Mutating a minibinder against bacterial pyridoxal phosphate homeostasis protein

The surface that the binder covers on bacterial pyridoxal phosphate homeostasis protein runs from a pair of helices, across a lysine-bearing loop, to a recess beside the arginine-rich C-terminal tail. The binder, a helical protein of 64 residues, meets this surface with its second helix, its third helix and its final loop. All structures and changes in binding described here come from computation, and none from experiment.

Target sequence: MSLTPDDIAANLAAVRARVAAAVARRGPGPVPTLIGVGKKQPAEAVIAACRAGLGDLGENYAQELVAKAELVAAAVTPPRWHFIGPLQTNKVRKVVSVGALVHTVDRPALVDELAREVERLRAGRGATTPLEVLVEVNVGDEVQKAGVSAADLPALLDRIATRPELRCVGLMAIPPEGDPEQTRPYFARLRELLRREAAIARPGVDLVHLSMGMSADFEVAIEEGATMVRVGTAIFGARPPRA

Starting binder sequence: MTPEELVKLFENDEEFDAYMDILADMMAAAGGEDKLAIALLIVSLFYAYFKYTYENGLDPDIDY

Co-folded model of the target and the binder:
């Protein structure tokens, strides 16, 4: 059974205290955005988190995203939606229809499909606002993992710069599994890639965000400069142990 | 219908995914209370389907 609204509010407060403590250790700079990851949670849990003050929600599945966006909008002032799962091109229309910040852009075909759907949706409306995206980077160079390689990152950013329908605002990574201190070097690597690529002027590419850090390691990620952290289990409860 | 019965209706996760796309398209075309009813069905099916697969070691998903 899912946690009660009071449990979720208490968990959210505890996570915010841990964020504040990590910010204090990091030193001066902005407080990172806390994204509550609601995938596979009932709508009541997500609504309870919003009522407790959570303003950013992440989802991994396009169908779940569009359904939750409808249910949440019927109950509360809508949060900012983030799409943080792998994005197949045949799901792009659903994700664009919500206007979610897409964290998982990692290939030219996805860039092209996102831009095409933004143009289609906004045709005939006059002013258009670009869809914001982050590029996912495979910082561990793990075969068969999502994300663009560090070597191919510049070309992908160049591709985005040719699409005025999109605005790239940062990078995202999920590091190889490890203890929090083992993940620290990968967070530092993503920060260095962001700094390197931000030095190159590209239209529509304004690299300011680092989306990195999850329930087990977001404090380390914040210390290394995360501007967005993606927290599920610490807010909504751990899933039962696997058999 | 139990989560186990639900999982057995689909040959694999790709079939479940395709069914959810159909429901999402129906939701998009619907209005008013029908739209919200379909939205609730989608979220409930995701919960039930992945709860069953997760509890039986079938879900390779990332824990955030």
């Amino acid at each position: 059974m899912s946690l009660t609204p009071d449990d979720i509010a208490a968990n959210l407060a505890a996570v915010r205290a841990r964020v504040a403590a990590a910010v204090a250790r990091r030193g001066p700079g902005p407080v990172p955005t806390l994204i509550g990851v609601g995938k596979k949670q009932p709508a009541e849990a997500v609504i309870a988190a919003c009522r407790a003050g959570l303003g950013d929600l992440g989802e991994n599945y396009a169908q779940e995203l569009v359904a939750k966006a409808e249910l949440v909008a019927a109950a509360v002032t809508p949060p900012r939606w983030h799409f943080i799962g792998p994005l197949q091109t045949n799901k792009v229309r659903k994700v664009v229809s919500v206007g979610a910040l897409v964290h998982t852009v990692d290939r030219p075909a996805l860039v092209d499909e996102l831009a095409r759907e933004v143009e289609r949706l906004r045709a005939g409306r006059g002013a258009t606002t670009p869809l914001e995206v982050l590029v996912e980077v495979n910082v561990g160079d793990e075969v068969q993992k999502a994300g663009v390689s560090a070597a191919d990152l510049p070309a992908l950013l160049d591709r985005i710069a040719t699409r005025p329908e999109l605005r790239c605002v940062g990078l995202m990574a999920i590091p190889p599994e490890g203890d929090p201190e083992q993940t620290r070097p990968y967070f530092a690597r993503l920060r260095e890639l962001l700094r390197r690529e931000a030095a190159i002027a590209r239209p529509g590419v304004d690299l300011v965000h680092l989306s990195m850090g999850m329930s087990a390691d977001f404090e380390v990620a914040i210390e290394e400069g995360a501007t967005m952290v993606r927290v599920g289990t610490a807010i909504f409860g751990a899933r039962p142990p696997r058999a | 219908m139990t989560p186990e019965e639900l999982v057995k209706l689909f040959e694999n996760d790709e079939e479940f995914d395709a069914y959810m796309d159909i429901l999402a398209d129906m939701m998009a075309a619907a209005g008013g209370e029908d739209k919200l009813a379909i939205a609730l069905l989608i979220v409930s099916l995701f919960y039930a389907y992945f709860k069953y697969t997760y509890e039986n070691g079938l879900d390779p998903d990332i824990d955030y």

Every mutation is in the binder. Each design is made from the running best, initially the starting binder, and compared with it.

1. Design A39F + E55W enlarges two residues of the third helix. Binder A39 rests against target A67 and L71, while E55 only grazes target P240 and A243. Computed binding goes down sharply, and both mutations are dropped. No reliable bound structure emerges. Phenylalanine may be too large for the space between the helices, but its effect cannot be separated from that of the tryptophan.

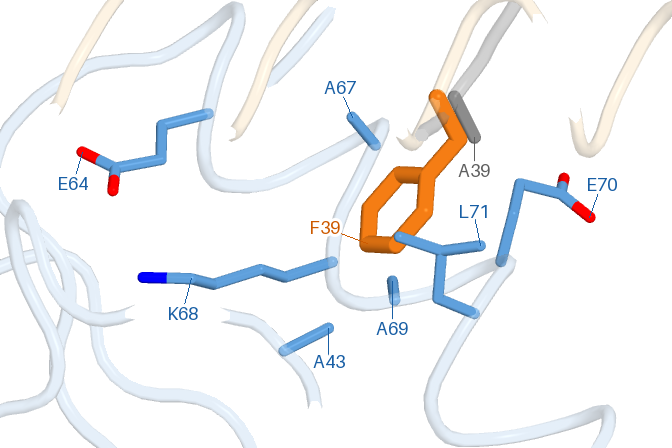
A39F is overlaid on the earlier pose, with the old side chain gray, the new one orange and target residues, including A67 and L71, blue. Here and below, any dashes link polar atoms that lie close in one sampled model; the description keeps to bonds found in a majority of the models.

2. In D17Q + Y54R, the original D17 hydrogen-bonds to target Q63 and forms a salt bridge with target K91, and Y54 lies against target R239, P240 and R242. Computed binding goes far down, so the starting binder stays. The variant cannot be placed with confidence. Both mutations make the binder more positive opposite positive target residues, so either could contribute.

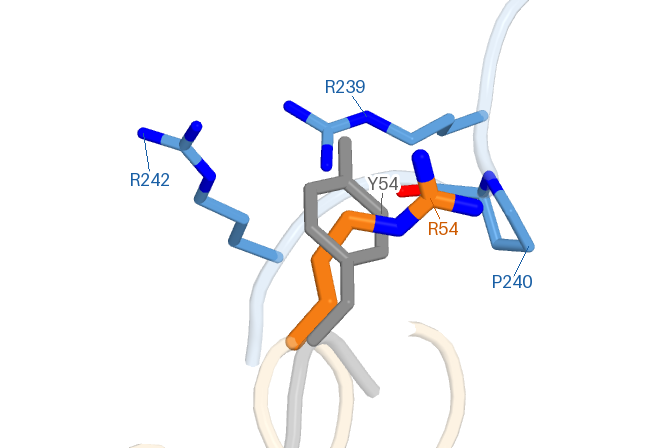
Y54R is overlaid on the earlier pose beside target R239, P240 and R242.

3. M20T + M27G replaces two methionines of the second helix. Binder M20 touches target Q63, and M27 covers target V66, A67 and E70. The pair sends computed binding steeply down and is discarded. The bound arrangement is uncertain. Shorter side chains probably give up packing, and both replacements, especially glycine, favor a helix less than methionine does.

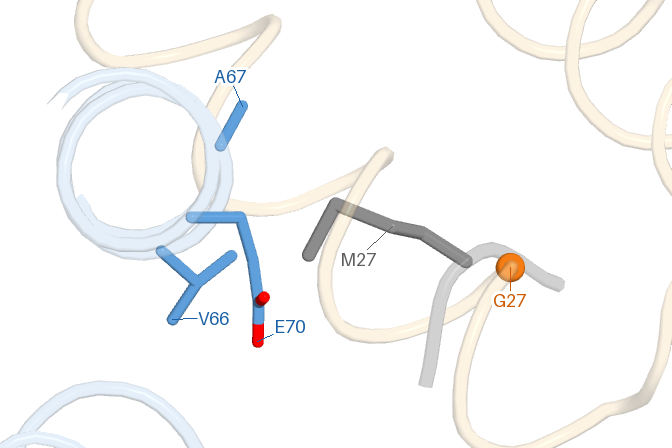
M27G is superimposed on the earlier pose with target V66, A67 and E70.

4. The single mutation D25G removes a second-helix side chain that forms a salt bridge with target K94. Computed binding goes down by a wide margin, and aspartate is retained. G25 makes no lasting contact with the target. The lost charge pair is a likely cause, although glycine may also loosen the helix.

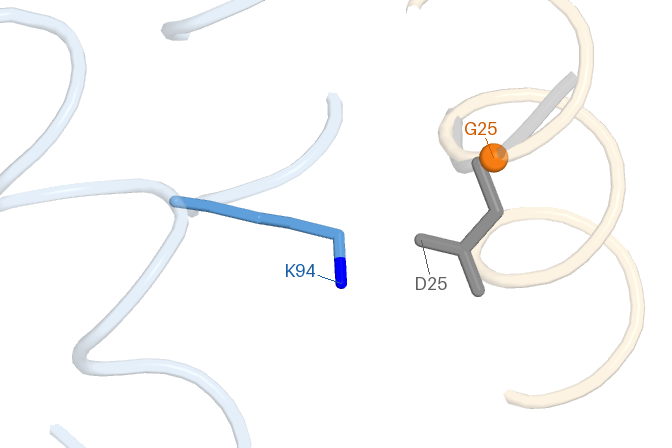
D25G is shown with target K94.

5. L36W + D59I alters the third helix and the final loop. Binder L36 touches target E70 and A74, while D59 pairs with target K40 and R239. The running best is unchanged, as computed binding goes down heavily. There is no dependable model of the new contacts. Isoleucine cannot form salt bridges and tryptophan may crowd the target helix, but the share of each is unknown.

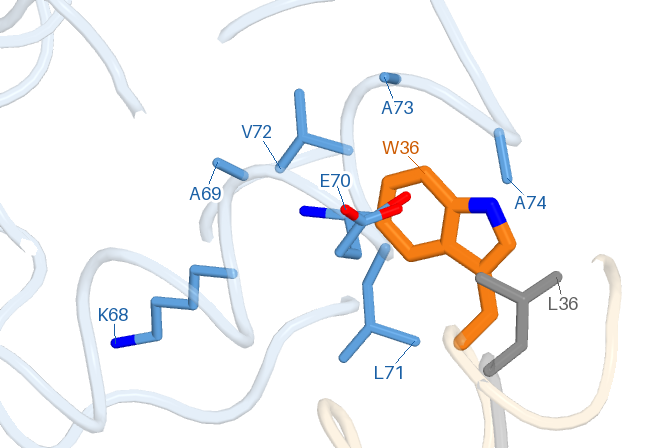
L36W is overlaid on the earlier pose near target E70, L71 and A74.

6. L36Y changes only the leucine that touches target E70 and A74. Computed binding holds about level, and the mutation is not carried forward. Y36 lies against target L71 and A74, while nearby binder residues gain some contacts and lose others. The position evidently has room for an aromatic ring but draws no clear benefit from this one.

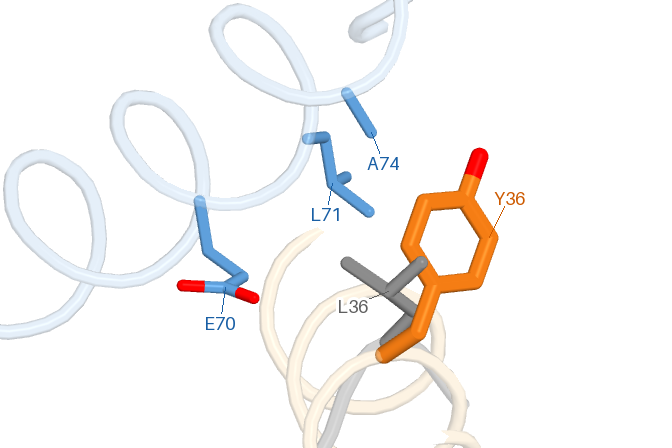
L36Y appears with target E70, L71 and A74.

7. A24L + A39V enlarges two alanines: binder A24 sits against target Q63 and K94, and A39 against target A67 and L71. Computed binding goes down greatly, and both alanines stay. The new contacts cannot be assigned reliably. Alanine lets helices approach closely, so added bulk at either site may hold the partners apart.

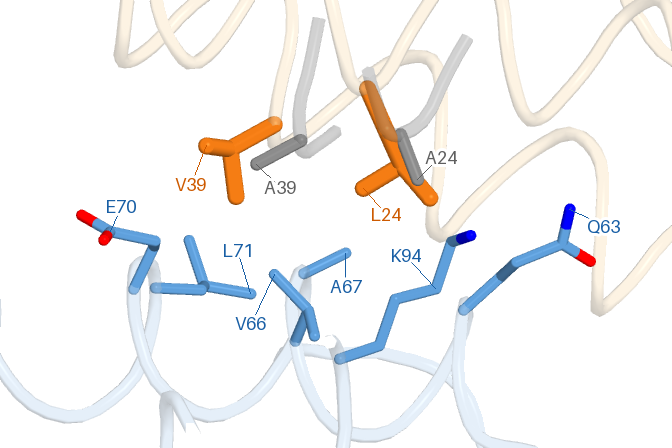
A24L + A39V is shown with target Q63, A67, L71 and K94.

8. M20S puts a small polar residue in place of the methionine that leans on target Q63. This takes computed binding far down, and the design is set aside. S20 still touches target Q63 and even hydrogen-bonds to it, so the contacts alone do not explain the loss. Methionine may bury more surface or better support the binder's own helix.

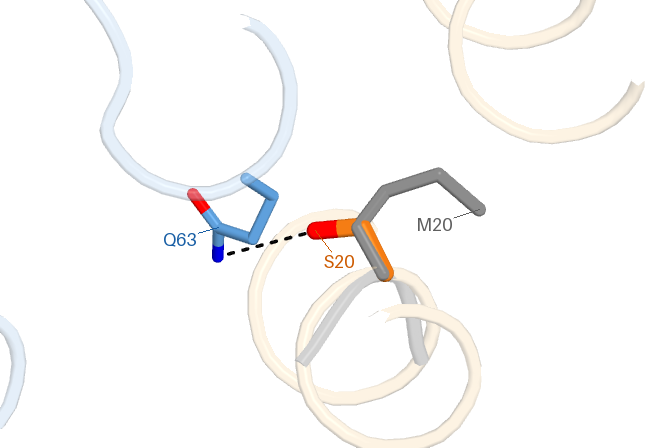
M20S is shown beside target Q63.

9. L40M + E55L changes two third-helix residues at the fringe of the interface. Binder L40 brushes target L71, and E55 brushes target P240 and A243. Computed binding goes down sharply, and neither mutation is kept. No trustworthy complex is predicted, and such light original contacts offer little explanation.

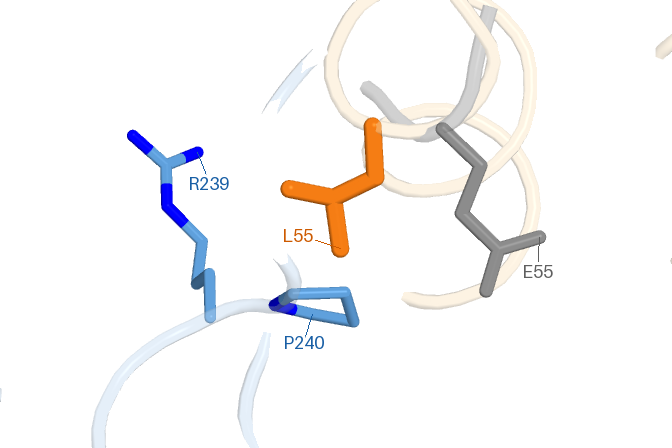
E55L is superimposed on the earlier pose near target R239 and P240.

10. E11K reverses a charge in a binder loop, where the glutamate has no persistent contact with the target. Computed binding goes up, and this design becomes the running best. K11 makes no persistent contact either. Any benefit is presumably indirect, perhaps through the charge balance of the binder's very acidic N-terminal region.

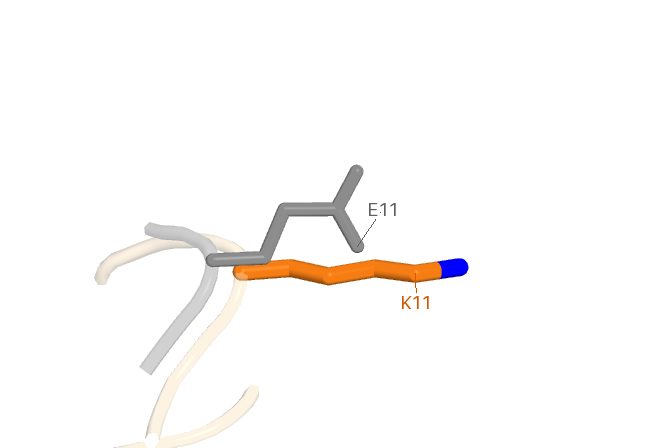
E11K is shown with no target residue near enough to draw.

11. Y47Q + P60K replaces a third-helix tyrosine that touches target P42 and a loop proline with no regular target partner. With computed binding going up, both mutations join E11K in the running best. Q47 touches target Q41 and P42, while K60 stays out of contact. Elsewhere, binder I62 reaches target I174, D63 reaches target T233, and Y54 gains a backbone hydrogen bond to target R242, although some other packing is lost. The final loop may settle better without proline, but neither mutation can be credited alone.

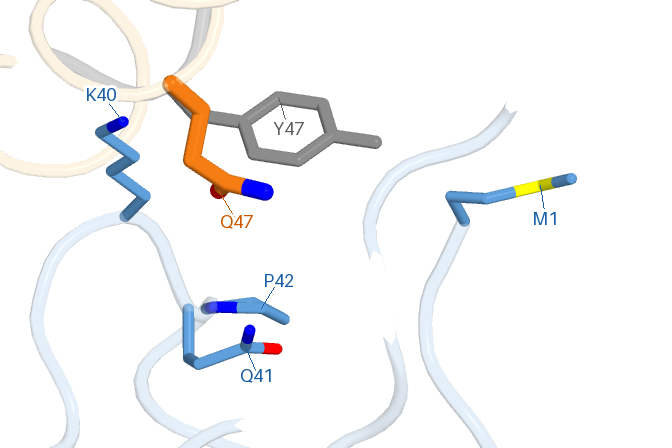
Y47Q appears with target K40, Q41 and P42.

12. A39W + F46K changes two residues along the third helix. Binder A39 faces target A67 and L71, and F46 lies across target Y61, Q63 and E64. Computed binding goes down steeply, leaving the running best in place. The variant has no well-defined position on the target. Tryptophan may overfill a tight site, and lysine may be a poor substitute for a broad aromatic face.

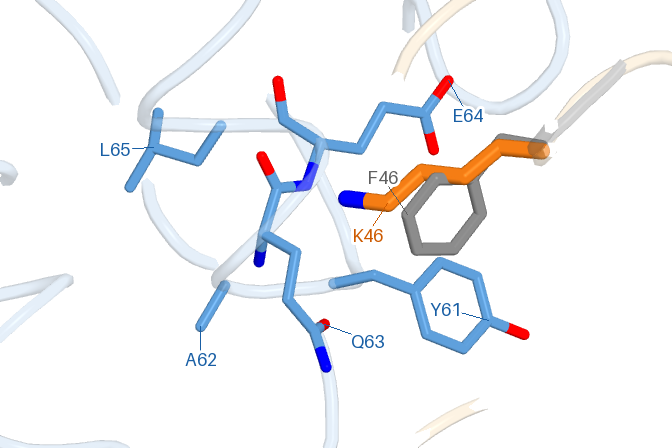
F46K is overlaid on the earlier pose with target Y61, Q63 and E64.

13. F50G removes a third-helix ring that touches target K40 and Y61 in the running best. Computed binding goes up, and the mutation is carried forward. G50 scarcely reaches target K40, but binder F46 now contacts that lysine, V43 regains target A67, and Y54 regains packing against target P240. The ring may have kept its neighbors from seating fully, a cost that would outweigh its own contacts.

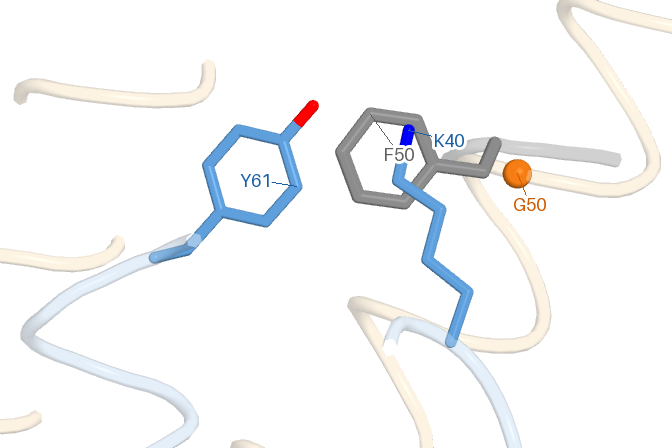
F50G is shown with target K40 and Y61.

14. Y64K replaces the binder's terminal residue. The tyrosine nestles among target V37, K39, N60, I84, M214 and R230, hydrogen-bonds to target N60, and makes backbone hydrogen bonds with target S215 and G232. Computed binding goes down, so tyrosine stays. K64 only skims the recess, and binder D61 loses its salt bridges to target K39 and K40. A flexible, positive chain probably fills this space poorly and is unwelcome beside the target's lysine and arginine.

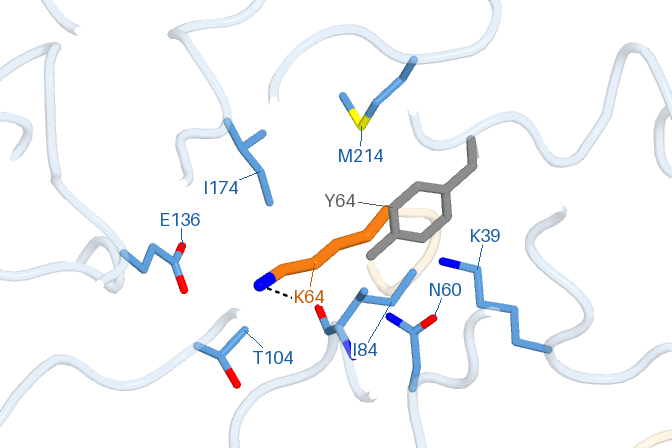
Y64K is shown with the old binder laid onto the new pose, near target K39, N60, I84 and M214.

15. In Q47E + D61E, the outgoing Q47 touches target P42, while D61 forms salt bridges with target K39 and K40 and a hydrogen bond with target Y61. Computed binding is essentially unchanged, and the running best stands. Both glutamates preserve these interactions, though binder I62 and D63 lose touch with target I174 and T233, respectively. Negative charge at binder position 61 seems to matter more than exact length.

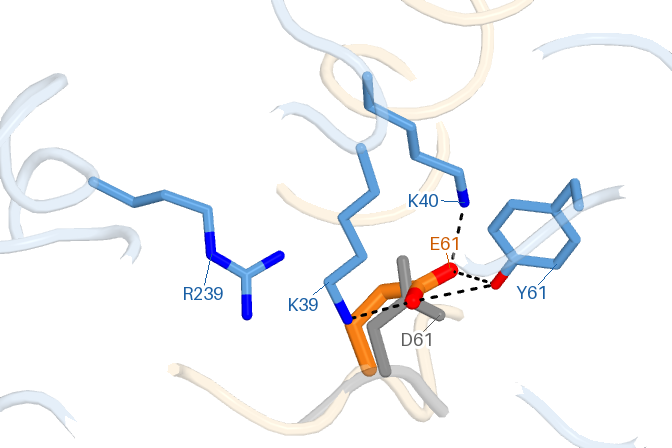
D61E appears with target K39, K40, Y61 and R239.

16. Y54R, now on its own, replaces the tyrosine that lies along target R239, P240 and R242. Computed binding stays about the same, and the mutation is not adopted. R54 keeps that packing and a hydrogen bond to the target P240 backbone. New backbone hydrogen bonds between the binder and the target's tail may offset repulsion from the nearby arginines. This points toward D17Q as the main liability in design 2, although the binder has since changed elsewhere.

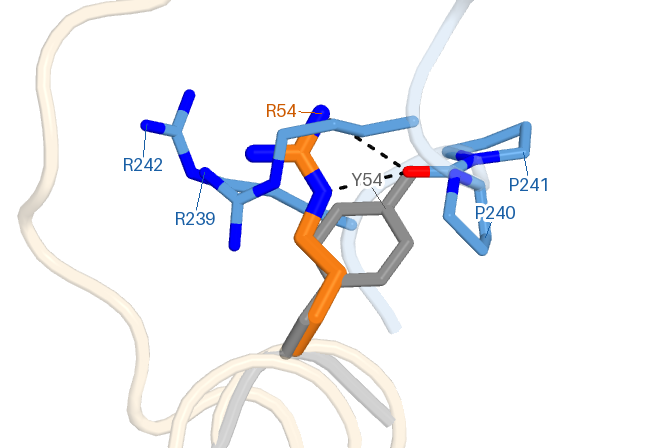
Y54R is shown with target R239, P240, P241 and R242.

The best design overall is design 13, which carries E11K + Y47Q + F50G + P60K. Its computed binding is far above that of the starting binder, and its interface is predicted with confidence.

Final binder sequence: MTPEELVKLFKNDEEFDAYMDILADMMAAAGGEDKLAIALLIVSLFQAYGKYTYENGLDKDIDY

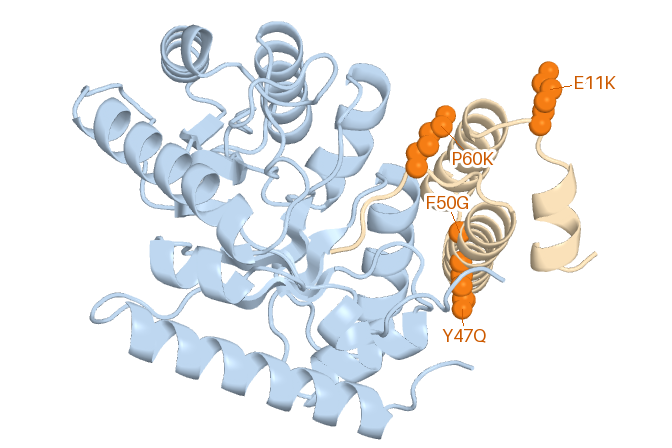
The whole final complex shows the target in pale blue and the binder in pale orange, with orange spheres marking the side chains that differ from the start.

The predictions favor a binder that meets this target's positive residues with acids. Binder D17, D21 and D25 face target K91 and K94, while binder D59, D61 and D63 engage target K39, K40 and R239. The evidence is most direct for D25, and glutamate appears acceptable at position 61. At the binder's terminus, tyrosine suits the recess better than lysine.

Along the target's helices, the predictions favor nonpolar side chains matched to the available space: methionine at binder positions 20 and 27, alanine at 24 and 39, and phenylalanine at 46. Of these, only position 20 is tested alone, but every design that enlarges A39 has much lower computed binding. Binder position 36 accepts leucine or tyrosine, and 54 accepts tyrosine or arginine. Glycine is preferred to phenylalanine at 50, and lysine at 11 is favored, as is the combination of Q47 and K60. The changes to avoid, on these predictions, are removing the interface acids, shortening the methionines, crowding the alanine sites and giving up the terminal ring.